# Side-chain requirements of a minibinder against an acyl-CoA thioester hydrolase

The target is an acyl-CoA thioester hydrolase from Actinomycetes, and the sequence used here may represent a single domain of the protein. Its binding site centers on the exposed edge of a β-sheet, bordered by a helix and by loops.

Target sequence: MPRPRPTRDEYVAWRTVTTRWRDDDAYGHLNNATYYELFDTAVNAHLYEATGVDVRSLPQIGVVAETSCQYFREIGFPEPIEMGLVCDRLGTSSAIYRIGLFQGDGDEAAAEGRFVHVYVDNTDPARPVTPMPDVIRAAVAPLVRGEAGS

Starting design, a minibinder of 70 residues: SIRDLSLDEYRQLAIERFQEYAPGDKYEMKVLTAAEIRKQFAPNVIVVFEFESDEGIKFSTLFHEKYGNQ

This is the structural model for those sequences.
């Protein structure tokens, strides 16, 4: 059974980015690495805006543990890309986000990313896993679809 | 992952992630070479897996070294 493609109503926060000619491959389709850069931007731009601080300056920081992407159709230059962001799971030390990429008027995503942040204590050289800062938890909580994790 | 894992452990995680999207689907999986990774991804990316199912679903996943070694 094919899985349904995500639709726009599954996402909470939105950001639009312009496409760049240099991000396309030789066939006029967005390079795979660029998808991951967009996911990183969608998450970190939200955190920056929602917290009002440069999150890189906090003593506990989010590091990317894993990222994945499901591709449904090709997108690329020159149309803008709309990025929908939602949090699937908000745990004590981690957050799992989904990012939907949309191009054009359709309601179905062209791609969806899964993006995992794990919080670490950046003041300790071993960077042990730590609970996320309260300011980060507060920024992510409104994105949670379903329930907040612990 | 937040731990150092072997390539086989990363492969198993990647398969699990794909199966969450495409349960029961048959697939082919490719592990990108170090040269391919260095050409396209940030230095802290250690392994990338690409999947394609018999039904045409395309999926990729990547893992970072040591909590995203910054």
């Amino acid at each position: 059974m094919p899985r349904p493609r995500p639709t726009r109503d599954e996402y909470v926060a939105w950001r639009t980015v312009t496409t760049r000619w240099r991000d396309d491959d030789a066939y006029g389709h967005l390079n795979n690495a660029t998808y991951y850069e967009l996911f990183d931007t969608a998450v970190n731009a939200h955190l920056y805006e929602a917290t009002g601080v440069d999150v890189r300056s906090l003593p506990q920081i989010g590091v990317v543990a894993e990222t994945s992407c499901q591709y449904f159709r090709e997108i690329g230059f020159p149309e803008p890309i709309e990025m929908g962001l939602v949090c699937d799971r908000l745990g004590t030390s981690s957050a799992i986000y989904r990012i939907g990429l949309f191009q054009g008027d359709g309601d179905e995503a062209a791609a969806e990313g899964r993006f995992v942040h794990v919080y670490v204590d950046n003041t300790d050289p071993a960077r042990p896993v730590t609970p996320m800062p309260d300011v980060i938890r507060a920024a992510v909580a409104p994105l949670v679809r379903g329930e907040a994790g612990s | 992952s937040i731990r150092d894992l072997s390539l086989d452990e990363y492969r198993q995680l990647a398969i699990e992630r794909f199966q969450e999207y495409a349960p029961g689907d048959k697939y082919e999986m490719k592990v990108l070479t170090a040269a391919e990774i260095r050409k396209q991804f940030a230095p802290n990316v250690i392994v990338v897996f690409e999947f394609e199912s018999d039904e045409g679903i395309k999926f990729s996943t990547l893992f970072h070294e040591k909590y995203g070694n910054q």

All structures and effects described here are computed, and none rests on a binding measurement.

In the starting model, the binder's third strand pairs with the edge of the target's sheet. Binder residues Lys58, Ser60, Leu62 and His64 form backbone hydrogen bonds with target residues Tyr71, Cys69, Thr67 and Ala65, respectively. Because side chains alternate along a strand, the interface has two faces. On one, binder Ser60 and Leu62, together with Phe41 from a loop, meet Tyr36 of the target's helix. On the other, binder Phe59, Thr61, Phe63 and the first helix cover target Glu66, Ser68 and Gln70.

Each mutant is made from, and compared with, the working design, meaning the best-ranked design up to that point.

## The paired strand and the first helix

Ser60Thr leaves predicted binding essentially unchanged, and the starting design is kept. Binder Ser60, in the third strand, hydrogen-bonds to target Tyr36 and Tyr71. Threonine retains only the backbone pairing with target Cys69, while binder Thr61 loses a hydrogen bond, and Leu62 its packing, with target Thr67. The contacts do not explain why these losses carry no evident cost.

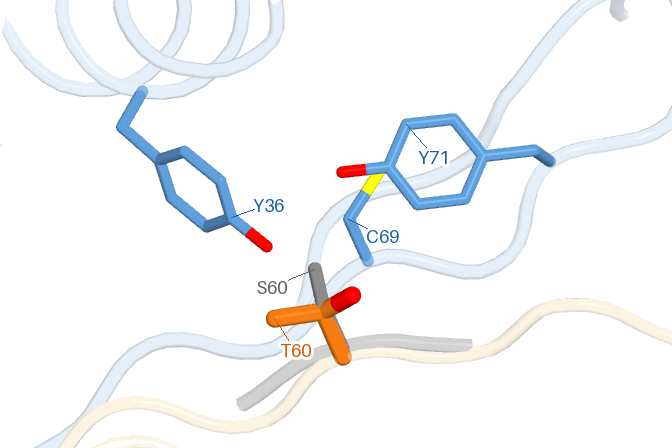
Ser60Thr, with the old side chain in gray, the new one in orange, and target Tyr36, Cys69 and Tyr71 in blue. Throughout, dashed lines are the polar contacts of just the one model drawn; the text follows the consensus of the predictions, so the two can differ.

At the same position, Ser60Asp is predicted to improve binding and enters the working design. Aspartate preserves serine's hydrogen bonds to target Tyr36, Cys69 and Tyr71, and also rests against both tyrosines. Elsewhere, binder Arg17 gains packing with target Glu66, while binder Leu62 loses it with target Thr67. A carboxylate is a good acceptor for tyrosine hydroxyls, and the larger side chain probably fills this polar site more completely.

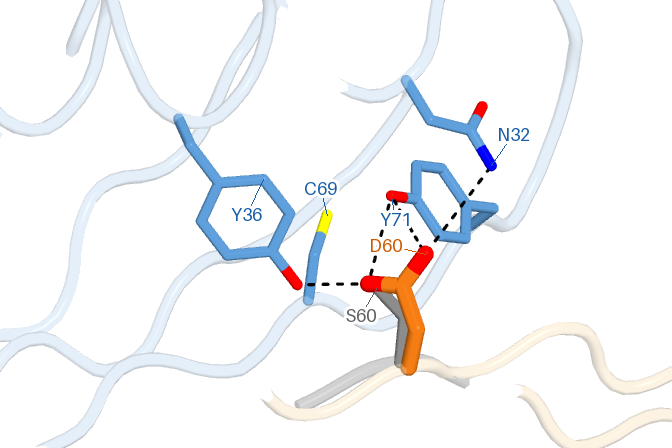
Ser60Asp beside target Asn32, Tyr36, Cys69 and Tyr71.

The Arg17Asn mutant, altered in the binder's first helix, ranks worse. Arginine forms a salt bridge with target Glu66 and lies against both that residue and target Arg114. Asparagine removes the close approach of like charges at Arg114, but offers only a hydrogen bond to Glu66. The ion pair and the packing of the long side chain appear to outweigh any repulsion, and Arg17 stays.

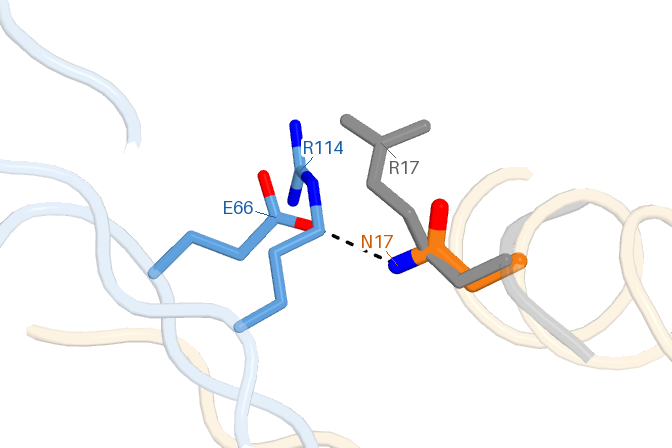
Arg17Asn with target Glu66 and Arg114.

Asp60Ala produces a large predicted loss and is not retained. The mutant cannot be placed reliably on the target, so its contacts are unknown. A methyl group cannot reproduce aspartate's side-chain hydrogen bonds to target Tyr36 and Tyr71. That is at most a partial explanation, since threonine also lacks those bonds and ranks level with serine.

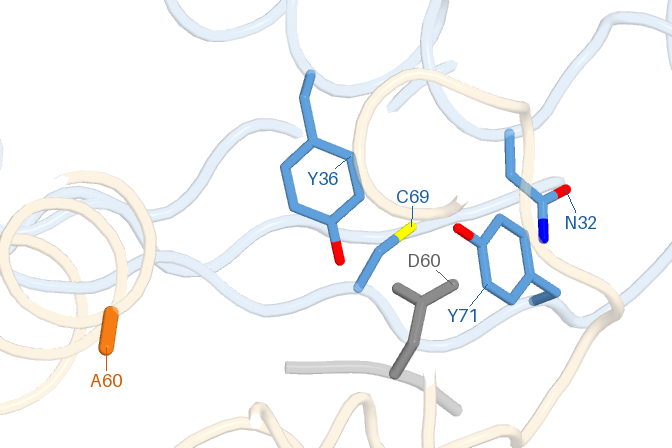
Asp60Ala laid onto the earlier design's pose, with target Asn32, Tyr36, Cys69 and Tyr71.

With His64Val, at the end of the binder's third strand, predicted binding is greatly reduced. In the working design, histidine lies along target Val64, Ala65 and Glu66, pairs with the Ala65 backbone and hydrogen-bonds to target Thr67. No dependable complex emerges for the mutant. Valine generally suits a strand, so the loss more plausibly reflects the missing reach and polarity of the imidazole ring.

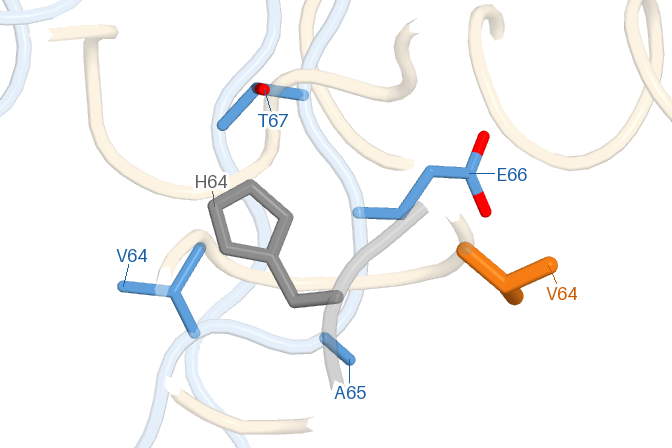
His64Val superimposed on the earlier design's pose, near target Val64, Ala65, Glu66 and Thr67.

Tyr21Val, in the first helix, ranks better and is carried forward alongside Asp60. Both the old and the new side chain contact target Gln70. With valine, the backbone at this position also hydrogen-bonds to target Arg3, and binder Ile57 settles against Gln70, although binder Arg17 gives up its packing with target Glu66. The smaller residue may let the helix and strand fit more closely around Gln70.

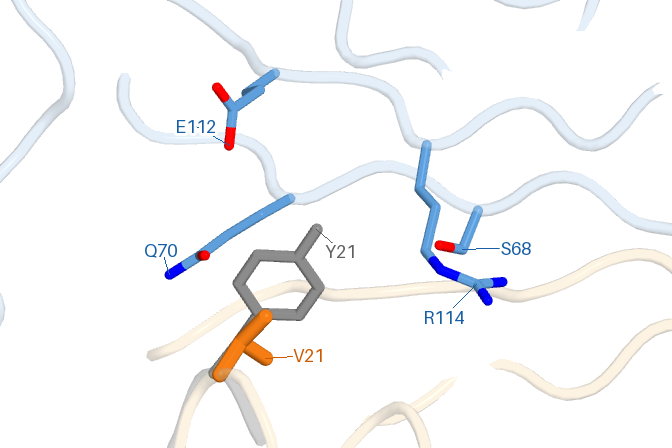
Tyr21Val with target Ser68, Gln70, Glu112 and Arg114.

Phe59Ile is predicted to impair binding severely, so phenylalanine remains. From the third strand, its ring spans target Ser68, Cys69 and Gln70, whereas isoleucine reaches only Gln70. The binder also shifts on the target: its Phe41 loses contact with target Ala33, and its Asp60 loses packing and a hydrogen bond with target Tyr36. The broad ring seems to help set the binder's orientation, with consequences on both faces of the sheet.

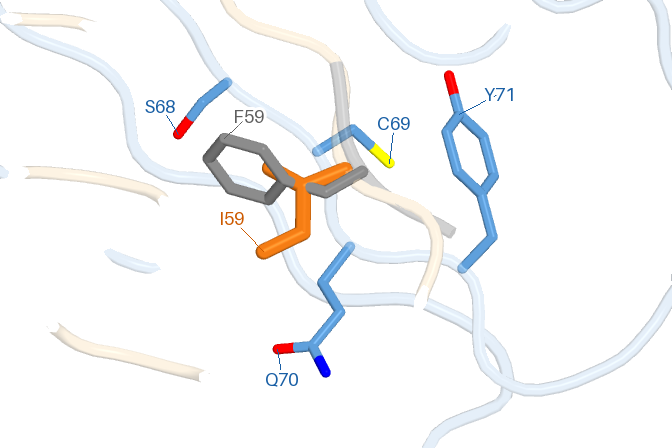
Phe59Ile alongside target Ser68, Cys69, Gln70 and Tyr71.

## The sheet edge and its surroundings

The binder loop mutant Pro23Tyr ranks far worse. Pro23 engages the target through a backbone hydrogen bond to target Arg3, and the mutant has no trustworthy bound model to compare. Proline restricts backbone geometry, so its replacement may loosen the loop, or the bulky ring may be hard to accommodate. The contacts alone do not account for the size of the effect.

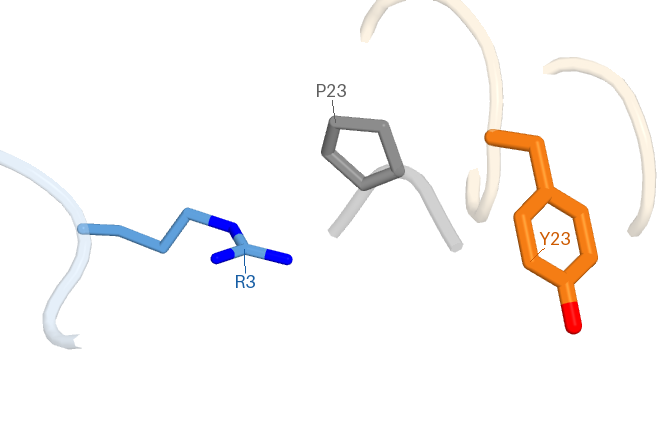
Pro23Tyr laid onto the earlier design's pose, with target Arg3.

Leu62Gln, in the third strand, brings a large predicted loss. Leucine sits against target Tyr36 while its backbone pairs with target Thr67. With glutamine, the position of the binder becomes uncertain. The two side chains are of broadly similar size, which suggests that a polar amide is a poor substitute for a hydrophobic surface next to the tyrosine ring.

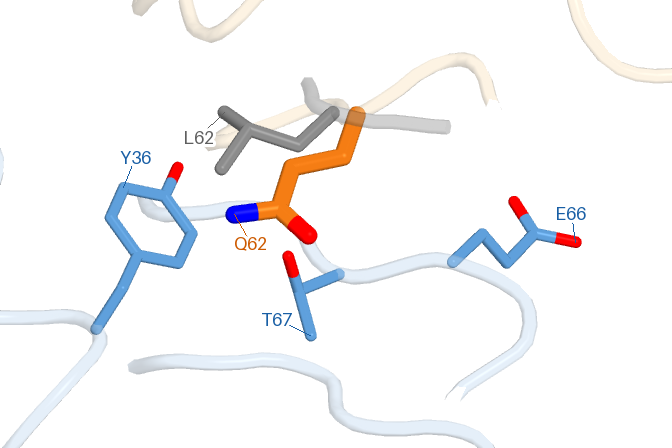
Leu62Gln superimposed on the earlier design's pose, with target Tyr36, Glu66 and Thr67.

Asp60Ser, which restores the starting residue in the presence of Val21, reduces predicted binding. Serine still hydrogen-bonds to target Tyr36 and Tyr71 and remains in contact with Tyr71, but it no longer packs closely with Tyr36. This agrees with the earlier comparison of the two residues. Since their hydrogen-bond partners are the same, aspartate's advantage probably lies in its fuller fit or its charged acceptor group.

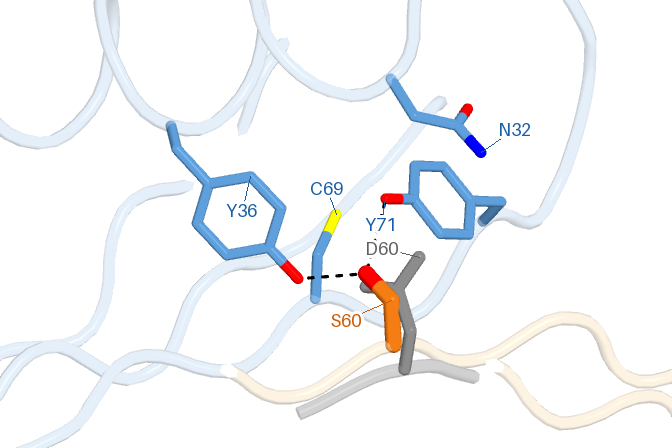
Asp60Ser with target Asn32, Tyr36, Cys69 and Tyr71.

Asp60Arg also ranks worse. Arginine keeps the interactions with target Cys69 and Tyr71, but trades those with Tyr36 for a hydrogen bond to target Asn32. Binder Gln40 and Phe41 also pick up contacts with Asn32, and Phe41 leaves target Ala33. The new interactions apparently do not make up for the loosened hold on Tyr36 and Ala33.

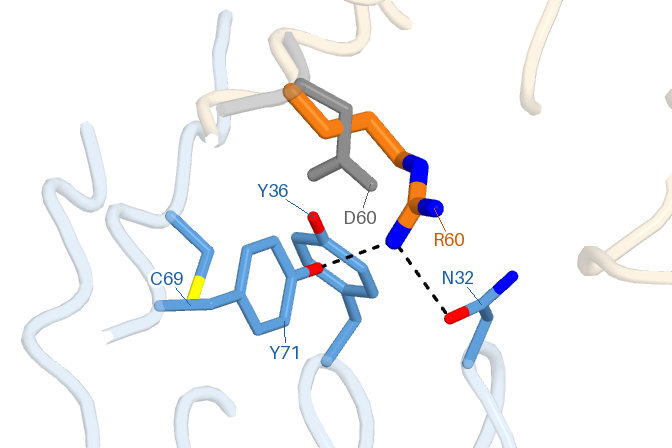
Asp60Arg among target Asn32, Tyr36, Cys69 and Tyr71.

For Asp60Thr the result is a predicted loss, and aspartate stays in the working design. Threonine maintains the backbone pairing with target Cys69 and leans on target Tyr71, but hydrogen-bonds to neither tyrosine. Among the residues modelled in a complex at this position, only aspartate both bonds to and packs with Tyr36 and Tyr71, which may be why it ranks highest.

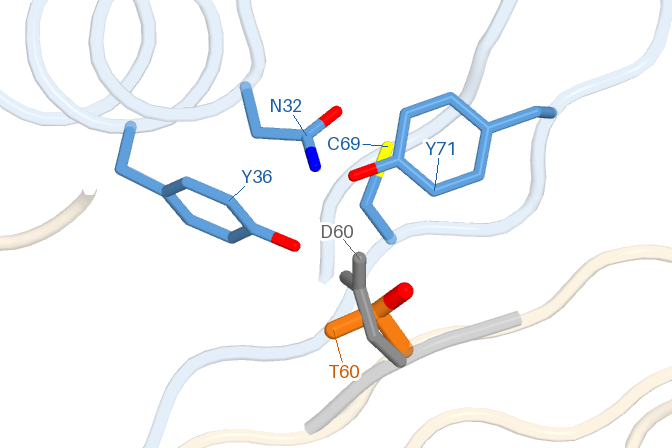
Asp60Thr next to target Asn32, Tyr36, Cys69 and Tyr71.

Ile57Gln, near the start of the third strand, is predicted to impair binding greatly. Glutamine preserves isoleucine's contact with target Gln70 and adds a hydrogen bond to the backbone of target Tyr71. Farther away, binder Lys66 and Tyr67 gain hydrogen bonds to the target backbone at Ala126 and Arg127, and target Glu66 gains packing from binder Arg17 while losing it from His64. These changes do not explain the outcome. Isoleucine, being hydrophobic and β-branched, may support the binder's own strand, and it is retained.

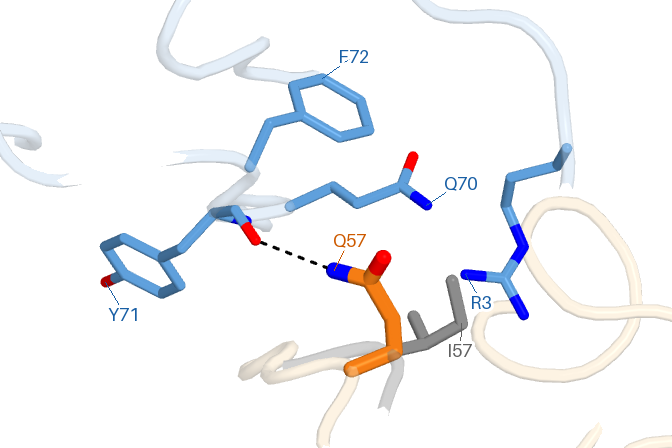
Ile57Gln with target Arg3, Gln70, Tyr71 and Phe72.

## The binder's loops

Arg3Phe, in the binder's N-terminal loop, yields a large predicted gain and joins Val21 and Asp60 in the working design. The arginine has no persistent contact with the target, whereas phenylalanine lies on a patch formed by target Val63, Ala65 and Val118. Binder Ile2 now also meets Ala65, and binder Lys66 hydrogen-bonds to target Ala126 and Arg127, while binder Tyr67 loses contact with Val63. The small aliphatic side chains of this patch suit an aromatic ring much better than a charged group. Burying them probably anchors the N-terminus and extends the interface.

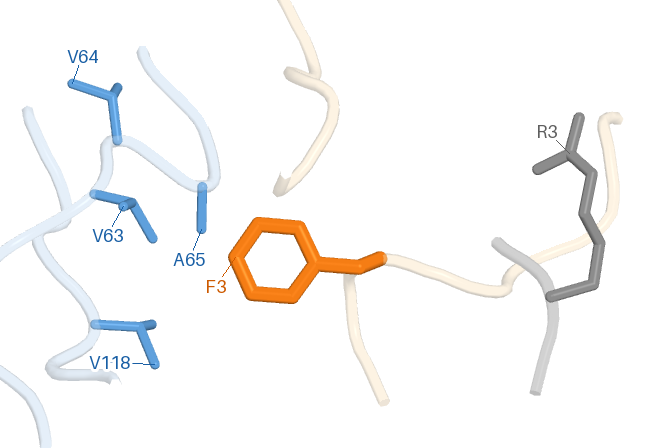
Arg3Phe, with the old binder laid onto the new pose, beside target Val63, Val64, Ala65 and Val118.

Predicted binding is about the same after Glu65Ser, in the loop that follows the third strand. Glutamate and serine each make only glancing contact with target Val64, so neither charge nor length appears to matter much here. The working design keeps Glu65.

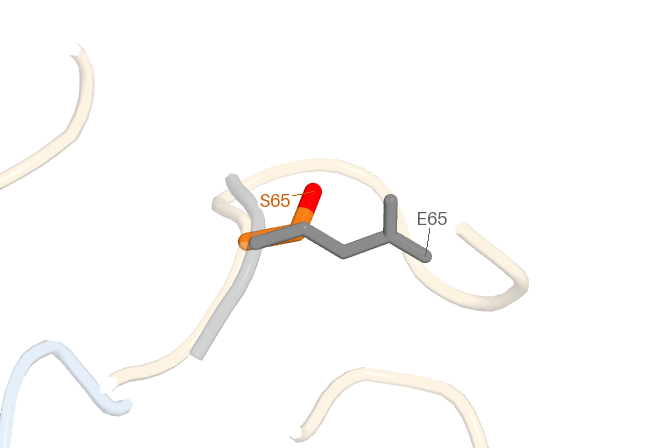
Glu65Ser, with no target residue close enough to be drawn.

## The surface around target Glu66 and Arg114

The third-strand mutant Phe63Ile ranks worse. Phenylalanine lies against target Glu66, whereas isoleucine only grazes Ala65 and Glu66. A new hydrogen bond between binder Asp60 and target Asn32 does not evidently compensate. As at binder position 59, a flat ring seems to cover the target strand better than a shorter, branched side chain, even though both are hydrophobic.

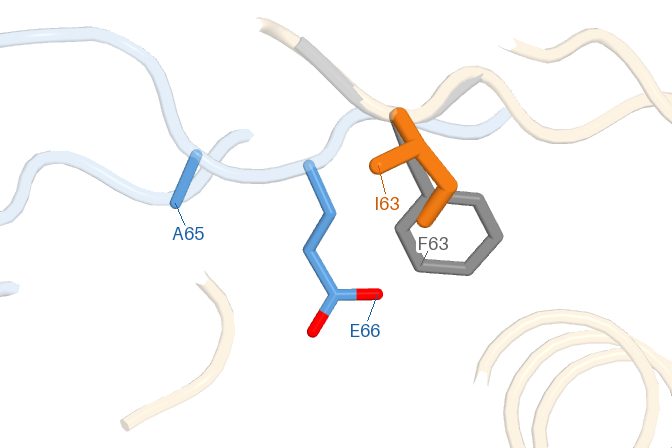
Phe63Ile with target Ala65 and Glu66.

Glu20Leu, in the first helix, reduces predicted binding. Glutamate is only marginally in touch with target Arg3 and Arg114, and leucine makes no lasting contact, so direct interactions explain little. The acidic side chain may provide longer-range attraction to these arginines, or simply suit an exposed helix position better than a hydrophobic one.

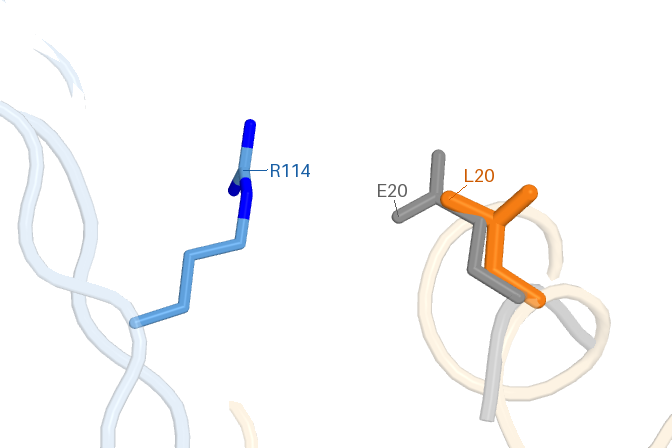
Glu20Leu near target Arg114.

Arg17Ala, about one helical turn away, gives a predicted loss. Shortening the side chain removes both the salt bridge with target Glu66 and the packing with target Arg114, and alanine scarcely reaches Glu66. Relief of the like-charge contact with Arg114 again appears to be worth less than the interactions given up.

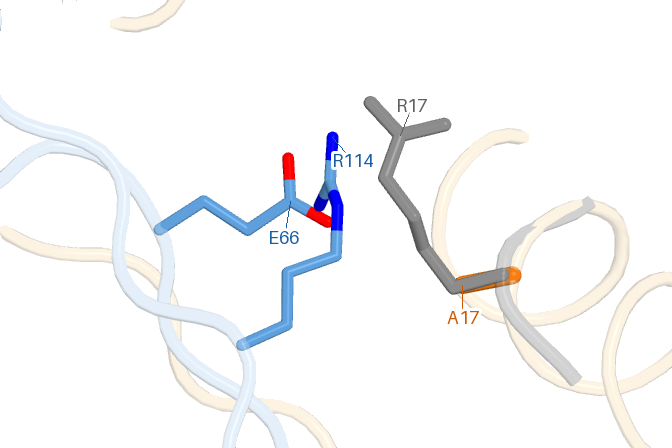
Arg17Ala beside target Glu66 and Arg114.

Arg17Asn, now made in the design carrying Phe3, Val21 and Asp60, ranks worse, as it does in the earlier background. A neutral hydrogen bond again replaces the salt bridge to target Glu66, and the contact with target Arg114 disappears. The preference for arginine thus persists after the interface has grown elsewhere, and Arg17 is kept.

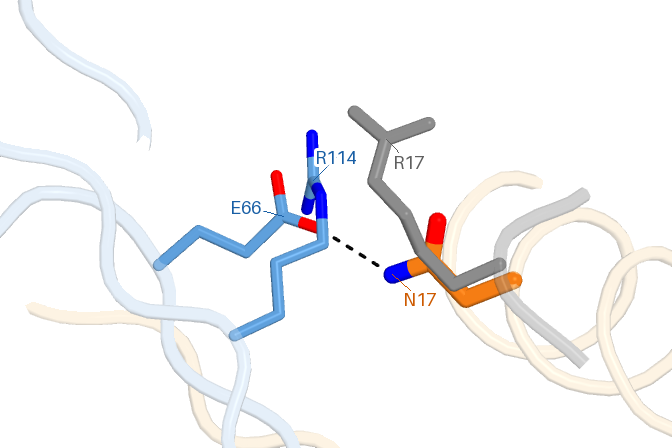
Arg17Asn shown with target Glu66 and Arg114.

## The whole interface

The best design overall is Arg3Phe + Tyr21Val + Ser60Asp. It ranks far better than the starting design, and its interface is predicted with confidence.

Final sequence: SIFDLSLDEYRQLAIERFQEVAPGDKYEMKVLTAAEIRKQFAPNVIVVFEFESDEGIKFDTLFHEKYGNQ

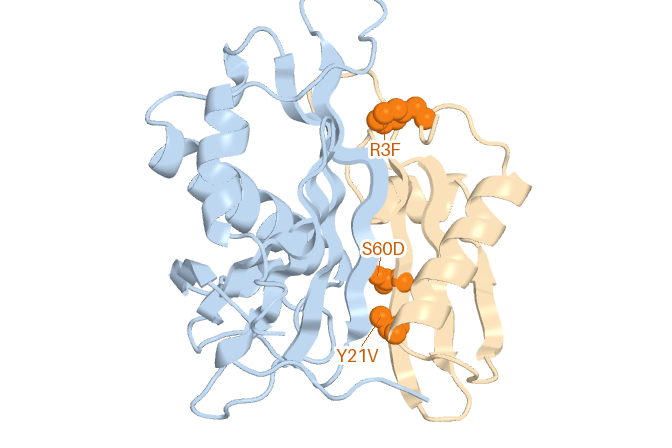
The whole final complex, with the target in pale blue, the binder in pale orange, and the side chains that differ from the start as orange spheres.

The predictions favor a binder that pairs a strand with the target's sheet edge from Ala65 to Tyr71 and supports that pairing on both faces. Toward target Tyr36 and Tyr71, they favor aspartate at binder position 60, over serine, threonine, arginine and especially alanine, along with a hydrophobic leucine at 62. Histidine is preferred to valine at 64, where it can both pack and hydrogen-bond. On the opposite face, aromatic rings are preferred at binder positions 59 and 63, with 59 the more sensitive.

Beyond the strand, the largest predicted gain comes from phenylalanine at binder position 3, covering target Val63, Ala65 and Val118. In the first helix, the predictions favor arginine at 17 to pair with target Glu66, glutamate over leucine at 20, and a compact valine over tyrosine at 21, beside target Gln70. Binder position 65 accepts either glutamate or serine.

The changes to avoid, by these predictions, are polar replacements for binder Ile57 and Leu62, branched aliphatic residues in place of the rings at 59, 63 and 64, shorter neutral residues at 17, and tyrosine in place of Pro23. Added hydrogen bonds do not by themselves signal a better design, since they also appear in mutants that rank worse. Every predicted gain here comes with new side-chain packing against the target while the strand pairing stays intact.